# A nanobody at the strand and helix of Pcc1

The target is the transcription factor Pcc1, from rosids: MATPPQWEFSCDMEMYFGSEENASIVYAALAVDKELQPDKVKRLMTVSDGKLSVHFEATEARFLRASFSAFVDVLTLATKTIEEFGQVMKL

The starting binder is a 124-residue nanobody: EVQLVESGGGLVQPGGSLRLSCAASRFPFQYIAMYWVRQAPGKGLEWVSEISHDGSDTKYPDSVKGRFTISRDNAKNTLYLQMNSLRPEDTAVYYCAALLRFSSSSSDFALQYRGQGTLVTVSS

Predicted starting complex, target first:
């Protein structure tokens, strides 16, 4: 018996880092965080050719908001790290 | 959390020009595509422009193509919309936004990743 779709809320984001190395570093930082409520939120991430793609699904908009906000916080930290040690150090 | 602050709106006569700005903070602006959207009084949101993370690709609906130009300065974390040849039907609150898209049930969530808006009024 098929149940009604529970995952009514979704969003996608693509991020472009210019190199596979930088994309992989950011991916690794984000992958450390496991989804705490897998029955309410799912996250799928892929990295390819310097691009990181993420897809979120959630049973409620508030869970989508909370998970995506937390993801952006970690993403921001990871991108600042690669900028401070990779790009700034070369100057 | 993400912060987006629009500015540059105002009252302008038909045929006039305005430049909108959006100051972005607390997310990695330079890696992410950005959007302008608008909401006319009593209407739903309309996508007005899209720009890729590095500025190399821009898109516009036919209603504004040739009149509006989106741009970005990643060094200043700032998004711009140059609006020329303004018409009364361009009157709206303009928002910048940082997300690619949502399902139909997520429209309220998309509004959470936009600024407070800046009002553009085109009137004689």
């Amino acid at each position: 018996m098929a149940t009604p779709p529970q995952w009514e809320f979704s969003c996608d984001m693509e991020m472009y880092f210019g190199s596979e190395e930088n994309a992989s570093i950011v991916y690794a930082a984000l992958a450390v965080d496991k989804e705490l409520q897998p029955d309410k939120v799912k996250r799928l991430m892929t990295v390819s050719d310097g691009k990181l793609s993420v897809h979120f699904e959630a049973t409620e908009a508030r869970f989508l908001r909370a998970s995506f906000s937390a993801f952006v916080d970690v993403l921001t930290l990871a991108t600042k790290t690669i900028e401070e040690f990779g790009q700034v150090m070369k100057l | 959390e993400v912060q987006l602050v629009e500015s540059g709106g105002g009252l302008v006569q038909p045929g006039g020009s305005l430049r909108l700005s959006c100051a972005a903070s607390r997310f990695p602006f330079q890696y992410i595509a950005m959007y302008w959207v608008r909401q006319a009084p009593g209407k739903g949101l309309e996508w007005v422009s899209e720009i890729s993370h590095d500025g190399s690709d821009t898109k516009y609906p036919d209603s504004v193509k040739g009149r509006f130009t989106i741009s970005r300065d990643n060094a200043k974390n700032t998004l711009y919309l140059q609006m020329n040849s303004l018409r009364p039907e361009d009157t709206a609150v303009y928002y910048c936004a940082a997300l690619l898209r949502f399902s139909s049930s997520s429209s309220d969530f998309a509004l959470q990743y936009r600024g407070q808006g800046t009002l553009v009024t085109v009137s004689s």

The site combines an extended stretch of the target, Glu8 to Phe17, which is mostly strand, with a helical surface from Leu64 to Glu83. The nanobody's CDR1 loop lies near target Met15, Thr79 and Glu83, CDR2 touches target Tyr16, and CDR3 reaches target Cys11, Arg65 and Phe68.

Numbering is sequential along each chain and follows no antibody scheme; residues belong to the binder unless marked as the target's. Nothing is measured in a laboratory: structures and outcomes alike are computed. Each step starts from the current lead, the best design so far, and is compared with it.

## Step 1. Ile32→Met, His53→Met and Phe109→Glu

With Ile32→Met, His53→Met and Phe109→Glu, the predicted grip on the target loosens. Beforehand, Ile32 rests on target Met13 and Met15, His53 on target Tyr16, and Phe109 among target Cys11, Leu64, Arg65 and Phe68. The variant cannot be placed reliably. A carboxylate in the ring's largely nonpolar surroundings is plausibly costly, but any of the swaps could contribute. The starting design remains the current lead.

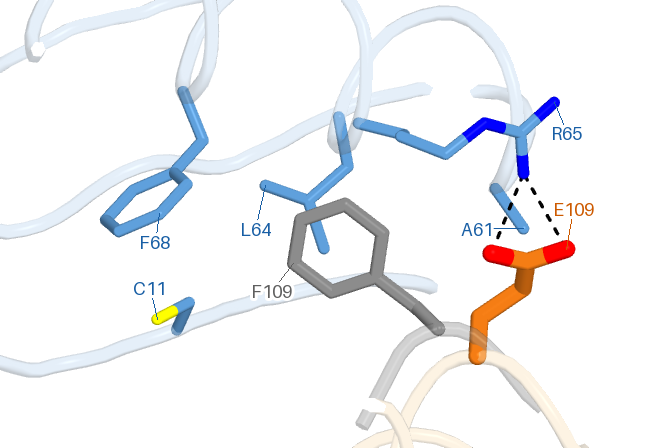
Phe109→Glu near target Cys11, Leu64, Arg65 and Phe68, with the old side chain gray, the new one orange and target residues blue. Dashes in these pictures mark polar contacts in a single prediction; the description keeps to bonds found in a majority of the models.

## Step 2. Ile32→Phe, Ser107→Asp and Tyr113→Leu

Predicted affinity for the Ile32→Phe, Ser107→Asp and Tyr113→Leu variant goes up. Position 32 keeps target Met15 and exchanges target Met13 for Leu75, so it now bridges strand and helix. Its neighbor Ala33 gains a backbone hydrogen bond with target Glu14. Leu113 stays against target Phe68 without the tyrosine's bond to the target Ser69 backbone, while position 107 has no lasting contact either way. The bridge may help, though this step cannot apportion credit. All three swaps are carried forward.

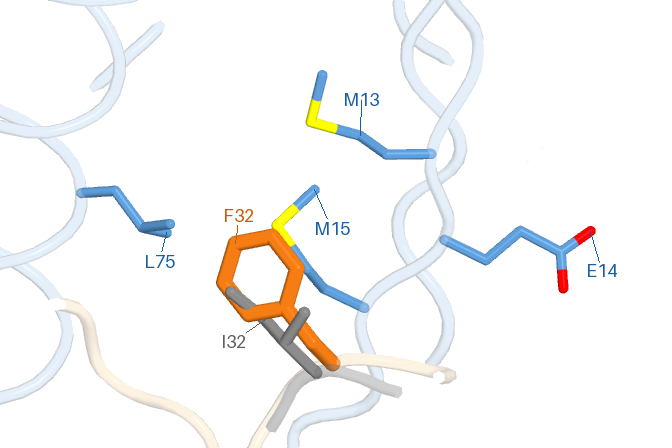
Ile32→Phe beside target Met13, Glu14, Met15 and Leu75.

## Step 3. Ser104→Trp

Following Ser104→Trp, the binder is expected to hold the target about as tightly as the current lead. Serine only grazes target Phe9, and the much larger indole finds no stable partner. Phe109 loses contact with target Cys11, Leu64 and Arg65, at no evident cost. The swap is not kept.

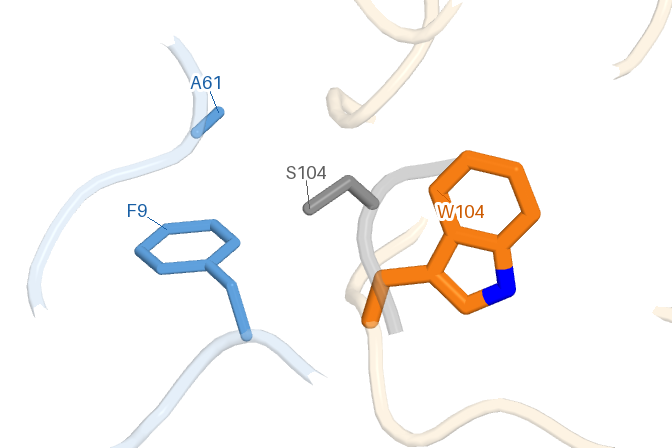
Ser104→Trp with target Phe9 and Ala61.

## Step 4. Leu99→His

Following Leu99→His, the binder binds more strongly in the prediction. Leucine lies against target Cys11, whereas histidine merely brushes target Met13 and Glu14. Nearby, Leu100 settles onto target Met13 and Phe68, and Ser105 onto target Glu8, although backbone bonds from Ala33 to target Glu14 and from Leu100 to target Asp12 disappear. The benefit may come from this resettling of CDR3. His99 joins the current lead.

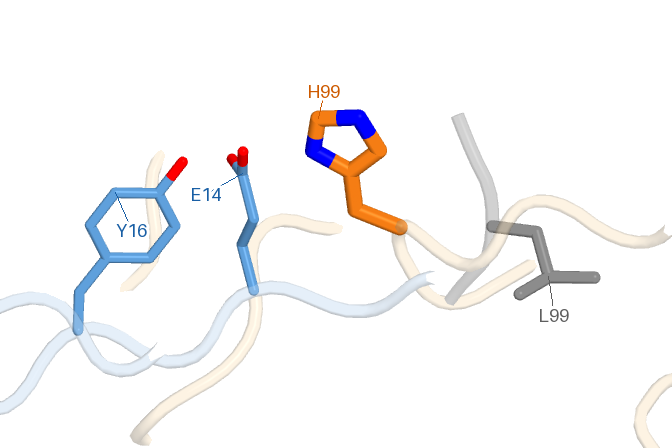
Leu99→His near target Glu14 and Tyr16, with the old binder laid onto the new pose.

## Step 5. Gln112→Asp

The Gln112→Asp variant shows reduced predicted binding. Glutamine hydrogen-bonds to target Arg65, which aspartate scarcely reaches. Ser103 also loses its bonds to the backbone of target Glu8 and Ser10. A complementary charge apparently does not compensate for a side chain one carbon shorter. Gln112 stays.

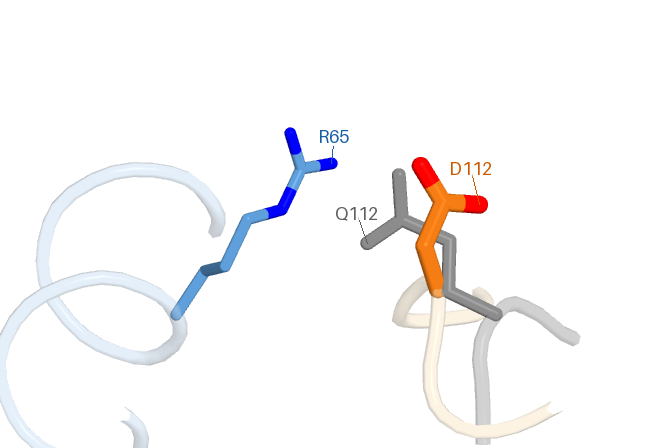
Gln112→Asp beside target Arg65.

## Step 6. Asp108→Thr

Given Asp108→Thr, binding is expected to diminish. Neither residue makes a persistent contact with the target, so the contacts do not explain the loss. The current lead keeps Asp108.

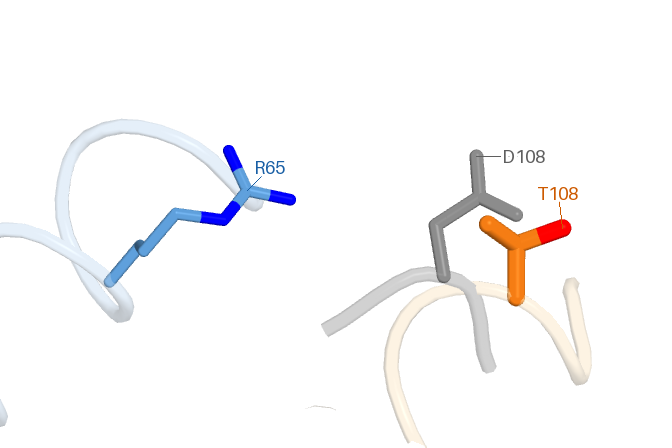
Asp108→Thr with target Arg65.

## Step 7. Tyr31→Glu, Arg101→Asn and Gln112→Asp

With Tyr31→Glu, Arg101→Asn and Gln112→Asp, the modelled grip loosens sharply. In the current lead, Tyr31 pairs its backbone with target Tyr16, leans on target Phe17 and Thr79, and hydrogen-bonds to target Glu83. Arg101 pairs its backbone with target Asp12, and Gln112 bonds to target Arg65. The variant's placement is too uncertain to read contacts from. Asp112 is unfavorable alone, and Glu31 may add repulsion from target Glu83. None of the swaps is kept.

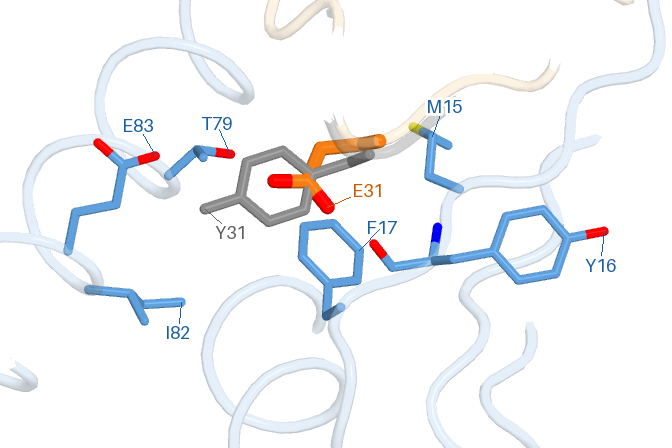
Tyr31→Glu among target Tyr16, Phe17, Thr79 and Glu83.

## Step 8. Arg101→Lys

Predicted affinity for the Arg101→Lys variant stays about the same. The hydrogen bond with target Asp12 runs between backbones and survives the swap. Lysine also preserves the positive charge, so the target probably meets much the same chemistry. Arg101 is retained.

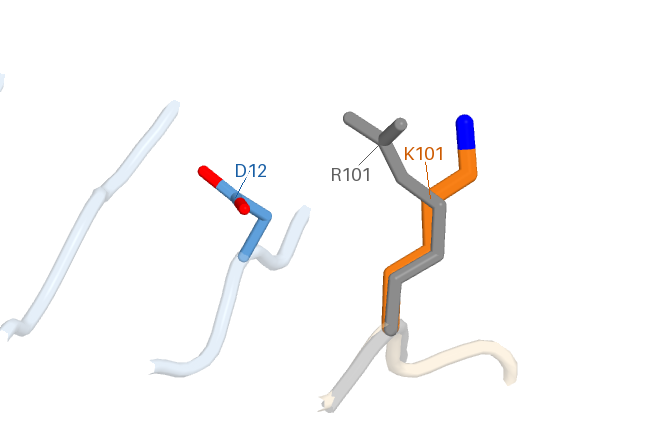
Arg101→Lys beside target Asp12.

## Step 9. Leu111→Asn

Following Leu111→Asn, the binder is predicted to bind more tightly. Neither side chain engages the target steadily, which leaves the gain unexplained by contacts. An indirect effect on the shape of CDR3 is one possibility. Asn111 is carried forward.

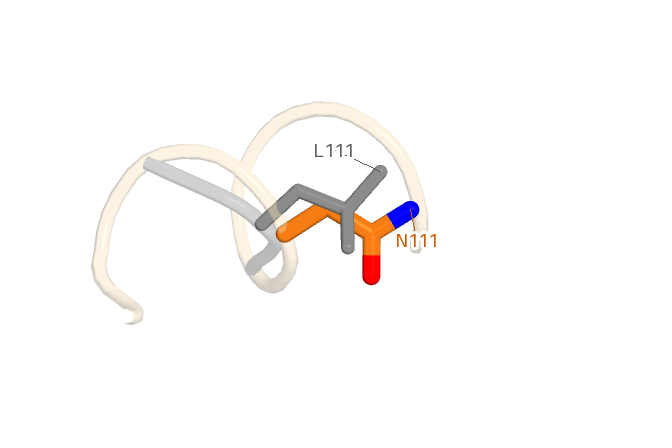
Leu111→Asn, with no target residue close enough to be drawn.

## Step 10. Tyr31→Phe

Following Tyr31→Phe, the modelled binder binds far more weakly. The ring still meets target Phe17 and Thr79, adds target Met15, and leaves the backbone pairing with target Tyr16 intact. Without the hydroxyl, however, the bond to target Glu83 is gone. Gln30 loses its own bond to that glutamate, and Pro28 leaves target Thr76 and Thr79. The hydroxyl seems to secure CDR1 against the helix. Tyr31 stays.

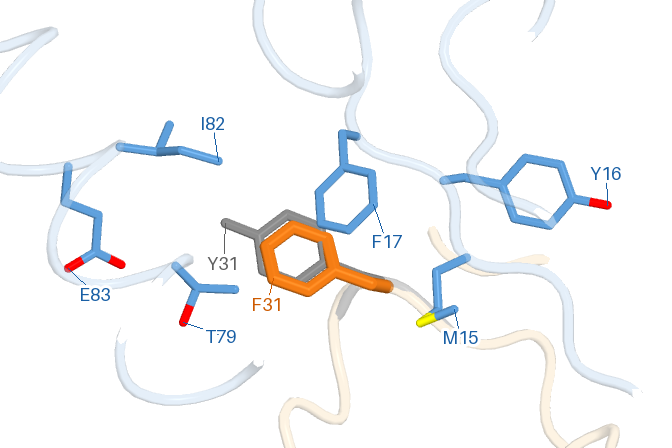
Tyr31→Phe among target Met15, Tyr16, Phe17, Thr79 and Glu83.

## Step 11. Gln30→His, Tyr31→Ser and Leu113→Glu

The Gln30→His, Tyr31→Ser and Leu113→Glu variant shows greatly reduced computed binding. His30 preserves the bond to target Glu83, but Ser31 retains only the backbone pairing with target Tyr16. Glu113 sets a charge against the nonpolar ring of target Phe68, and Ser103 loses its bonds to target Glu8 and Ser10. Step 10 makes the missing tyrosine a likely contributor, though its share is unknown. The current lead stands.

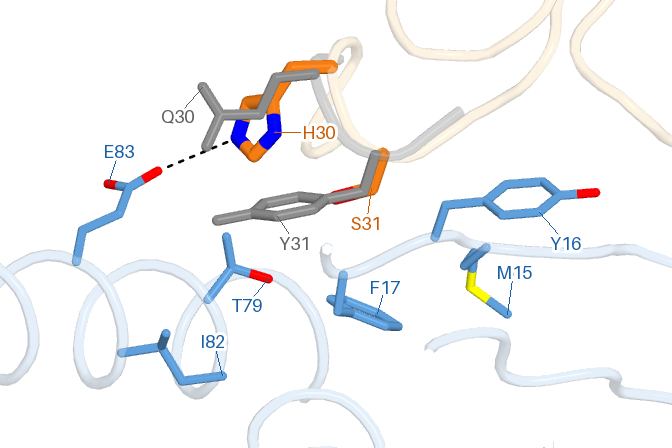
Tyr31→Ser and Gln30→His near target Tyr16, Phe17, Thr79 and Glu83.

## Step 12. Tyr31→Thr, Phe32→Leu and Ser103→Gly

Given Tyr31→Thr, Phe32→Leu and Ser103→Gly, expected binding is much diminished. Thr31 stays on target Met15, Tyr16 and Phe17 but misses target Thr79 and Glu83. Leu32 holds target Met15 and releases Leu75, while Gly103 still bonds to target Ser10 through its backbone. Both CDR1 positions thus give up the helix, a plausible cause that cannot be separated from the glycine's effect. All three swaps are dropped.

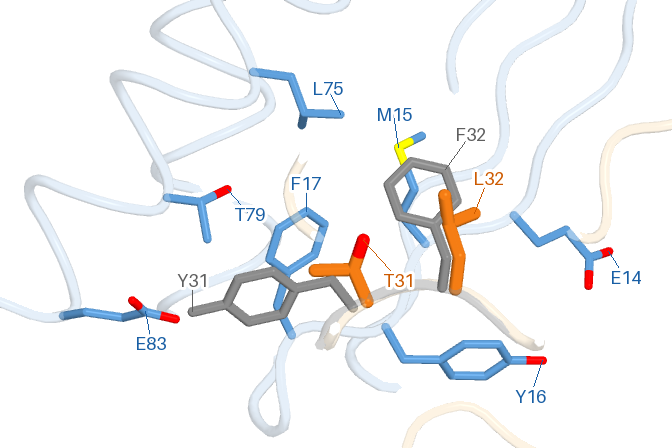
Tyr31→Thr and Phe32→Leu near target Met15, Phe17, Leu75, Thr79 and Glu83.

## Step 13. Asp108→Ser

The predicted grip of the Asp108→Ser variant neither tightens nor loosens appreciably. Aspartate now just skims target Arg65, and serine has no regular partner. The negative charge appears dispensable, so its removal alone is a poor explanation for threonine's result in step 6, although the current lead has changed since. Asp108 remains.

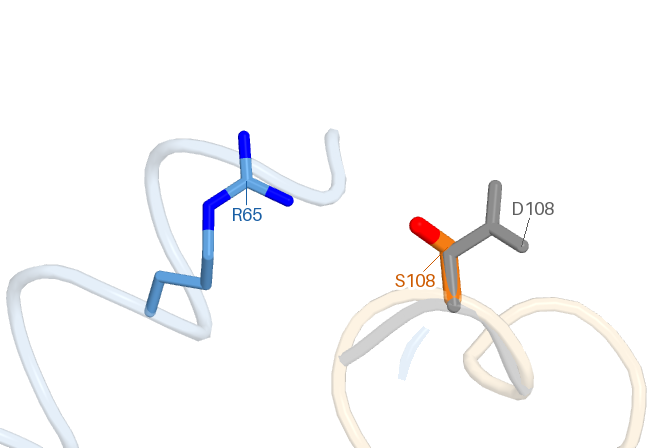
Asp108→Ser with target Arg65.

## Step 14. Phe32→Leu

Predicted affinity for the Phe32→Leu variant goes down steeply. Leucine keeps target Met15 but loses target Leu75. Pro28 also parts from target Thr76 and Thr79, and Tyr31 no longer bonds to target Glu83. Hydrophobicity alone seems insufficient: the ring's reach to the helix probably helps seat the surrounding loop. Phe32 stays.

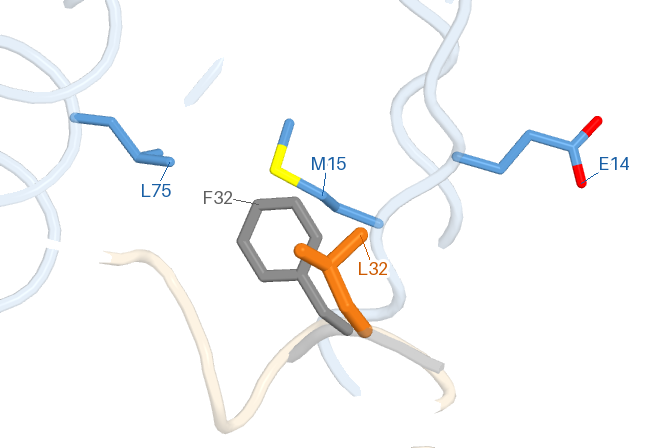
Phe32→Leu beside target Glu14, Met15 and Leu75.

## Step 15. Gln112→Val

Following Gln112→Val, the binder is expected to bind far less tightly. Valine's short, nonpolar side chain cannot accept a hydrogen bond from target Arg65 and finds no replacement contact. Ser103 also loses its packing against target Ser10. Together with step 5, this suggests that the position needs both polarity and length. Gln112 is retained.

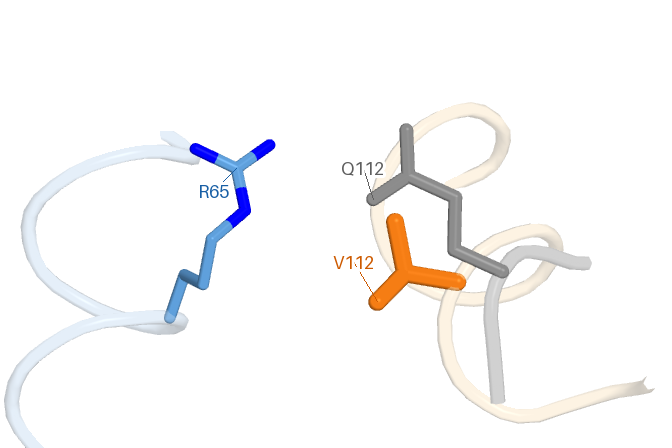
Gln112→Val beside target Arg65.

## Step 16. Arg101→Lys

Following Arg101→Lys, now alongside Asn111, the modelled binder binds about as strongly as before. The backbone bond with target Asp12 again persists, consistent with a position that works chiefly through its main chain. The current lead is unchanged.

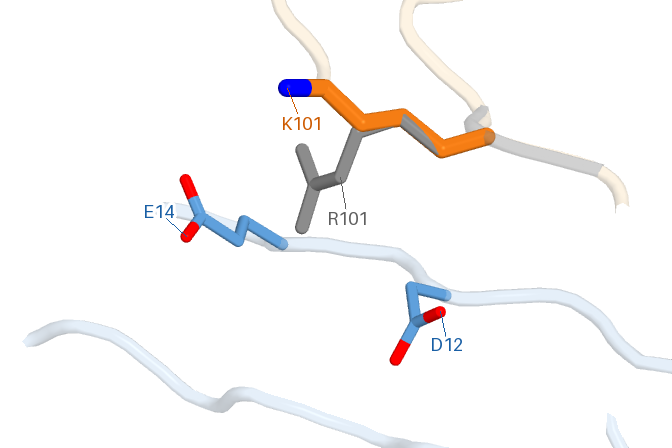
Arg101→Lys with target Asp12 and Glu14.

## Step 17. Phe32→Val

The Phe32→Val variant shows reduced predicted binding. Valine makes only glancing contact with target Met13, Glu14 and Met15 and misses target Leu75. Pro28 loses target Thr76, while Phe27 gains target Met13. That new contact may be why the penalty is milder than leucine's; side-chain size alone does not order the results. The swap is discarded.

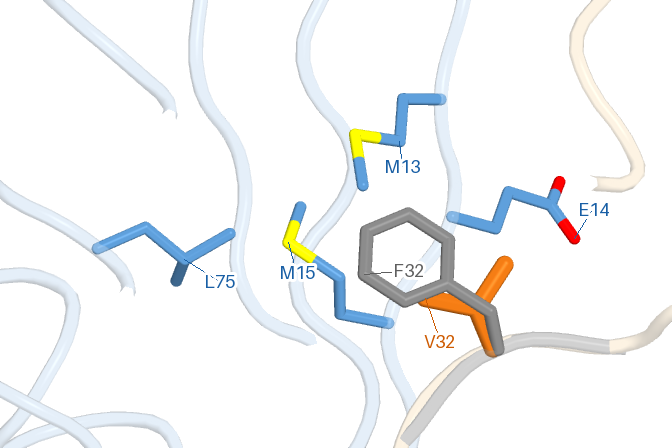
Phe32→Val beside target Met13, Glu14, Met15 and Leu75.

## Step 18. Phe102→Ala

Given Phe102→Ala, binding is expected to diminish greatly. The phenyl ring covers target Cys11, whereas alanine's methyl hardly reaches target Ser10 or Cys11. Ser103 and Ser105 lose their packing against target Ser10 and Glu8, respectively. Phe109 picks up target Cys11 without making up the loss. The ring at 102 probably anchors this part of CDR3, and it stays.

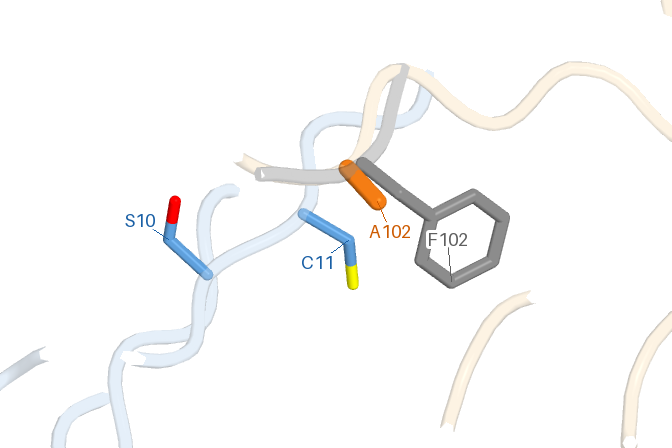
Phe102→Ala beside target Ser10 and Cys11.

## Step 19. Phe32→Val, Arg101→Gly and Ser106→Gly

With Phe32→Val, Arg101→Gly and Ser106→Gly, the computed grip loosens. The binder shifts on the target, and position 32 trades target Met15 and Leu75 for Met13. Gly101 loses the backbone pairing with target Asp12, and Gly106 the bond to target Ser10. Leu100 and Phe102 lose their packing, and Glu50 approaches the like charge of target Glu14, though Ala33 regains a backbone bond there. Val32 is unfavorable alone, so the glycines' share is unclear. None is kept.

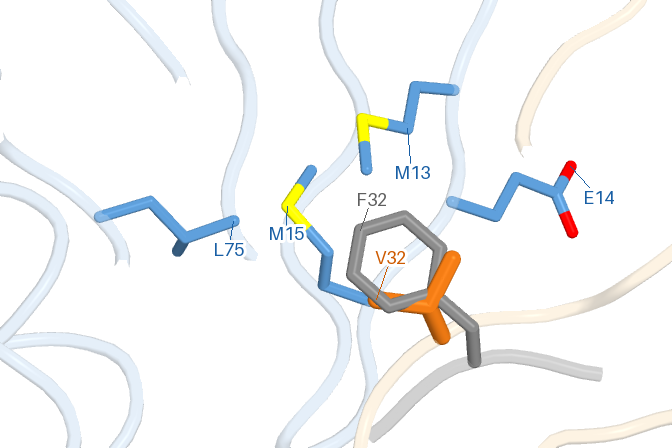
Phe32→Val with target Met13, Glu14, Met15 and Leu75.

## The final design

The best design is that of step 9, which carries Ile32→Phe, Leu99→His, Ser107→Asp, Leu111→Asn and Tyr113→Leu. Its predicted binding is far stronger than the starting design's, and its interface is modelled with confidence.

Its sequence is: EVQLVESGGGLVQPGGSLRLSCAASRFPFQYFAMYWVRQAPGKGLEWVSEISHDGSDTKYPDSVKGRFTISRDNAKNTLYLQMNSLRPEDTAVYYCAAHLRFSSSSDDFANQLRGQGTLVTVSS

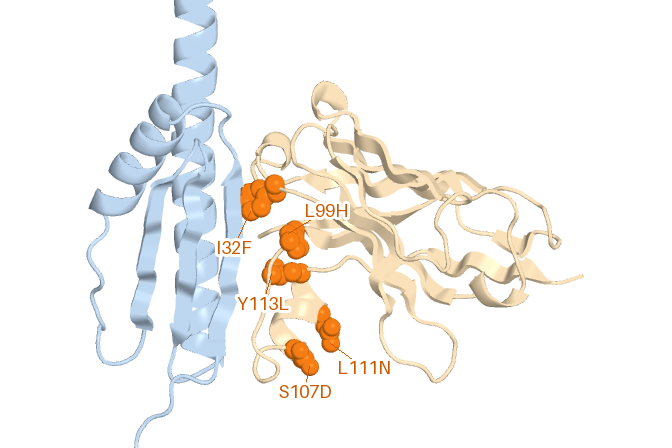
The whole final complex, with the target pale blue, the binder pale orange and side chains that differ from the start as orange spheres.

## What Pcc1 wants from a binder

The predictions favor a CDR1 that joins the target's strand to its helix with two aromatic residues. Position 31 calls for tyrosine, whose hydroxyl reaches target Glu83, and position 32 for phenylalanine, spanning target Met15 and Leu75.

In CDR3, they favor a large nonpolar side chain at 102 over target Cys11 and a long polar one, glutamine, at 112 for target Arg65. Leu100, Phe109 and Leu113 supply nonpolar contact with target Phe68, although none is tested alone. Arg101, Ser103 and Ser106 hydrogen-bond along the strand, and lysine serves about equally at 101. His99 and Asn111 are favored despite little or no direct contact.

The predictions argue against removing the hydroxyl at 31, placing leucine or valine at 32, trimming 102 to alanine, or shortening 112, even to gain a complementary charge. Threonine at 108 is also disfavored, and added bulk at 104 brings no predicted gain.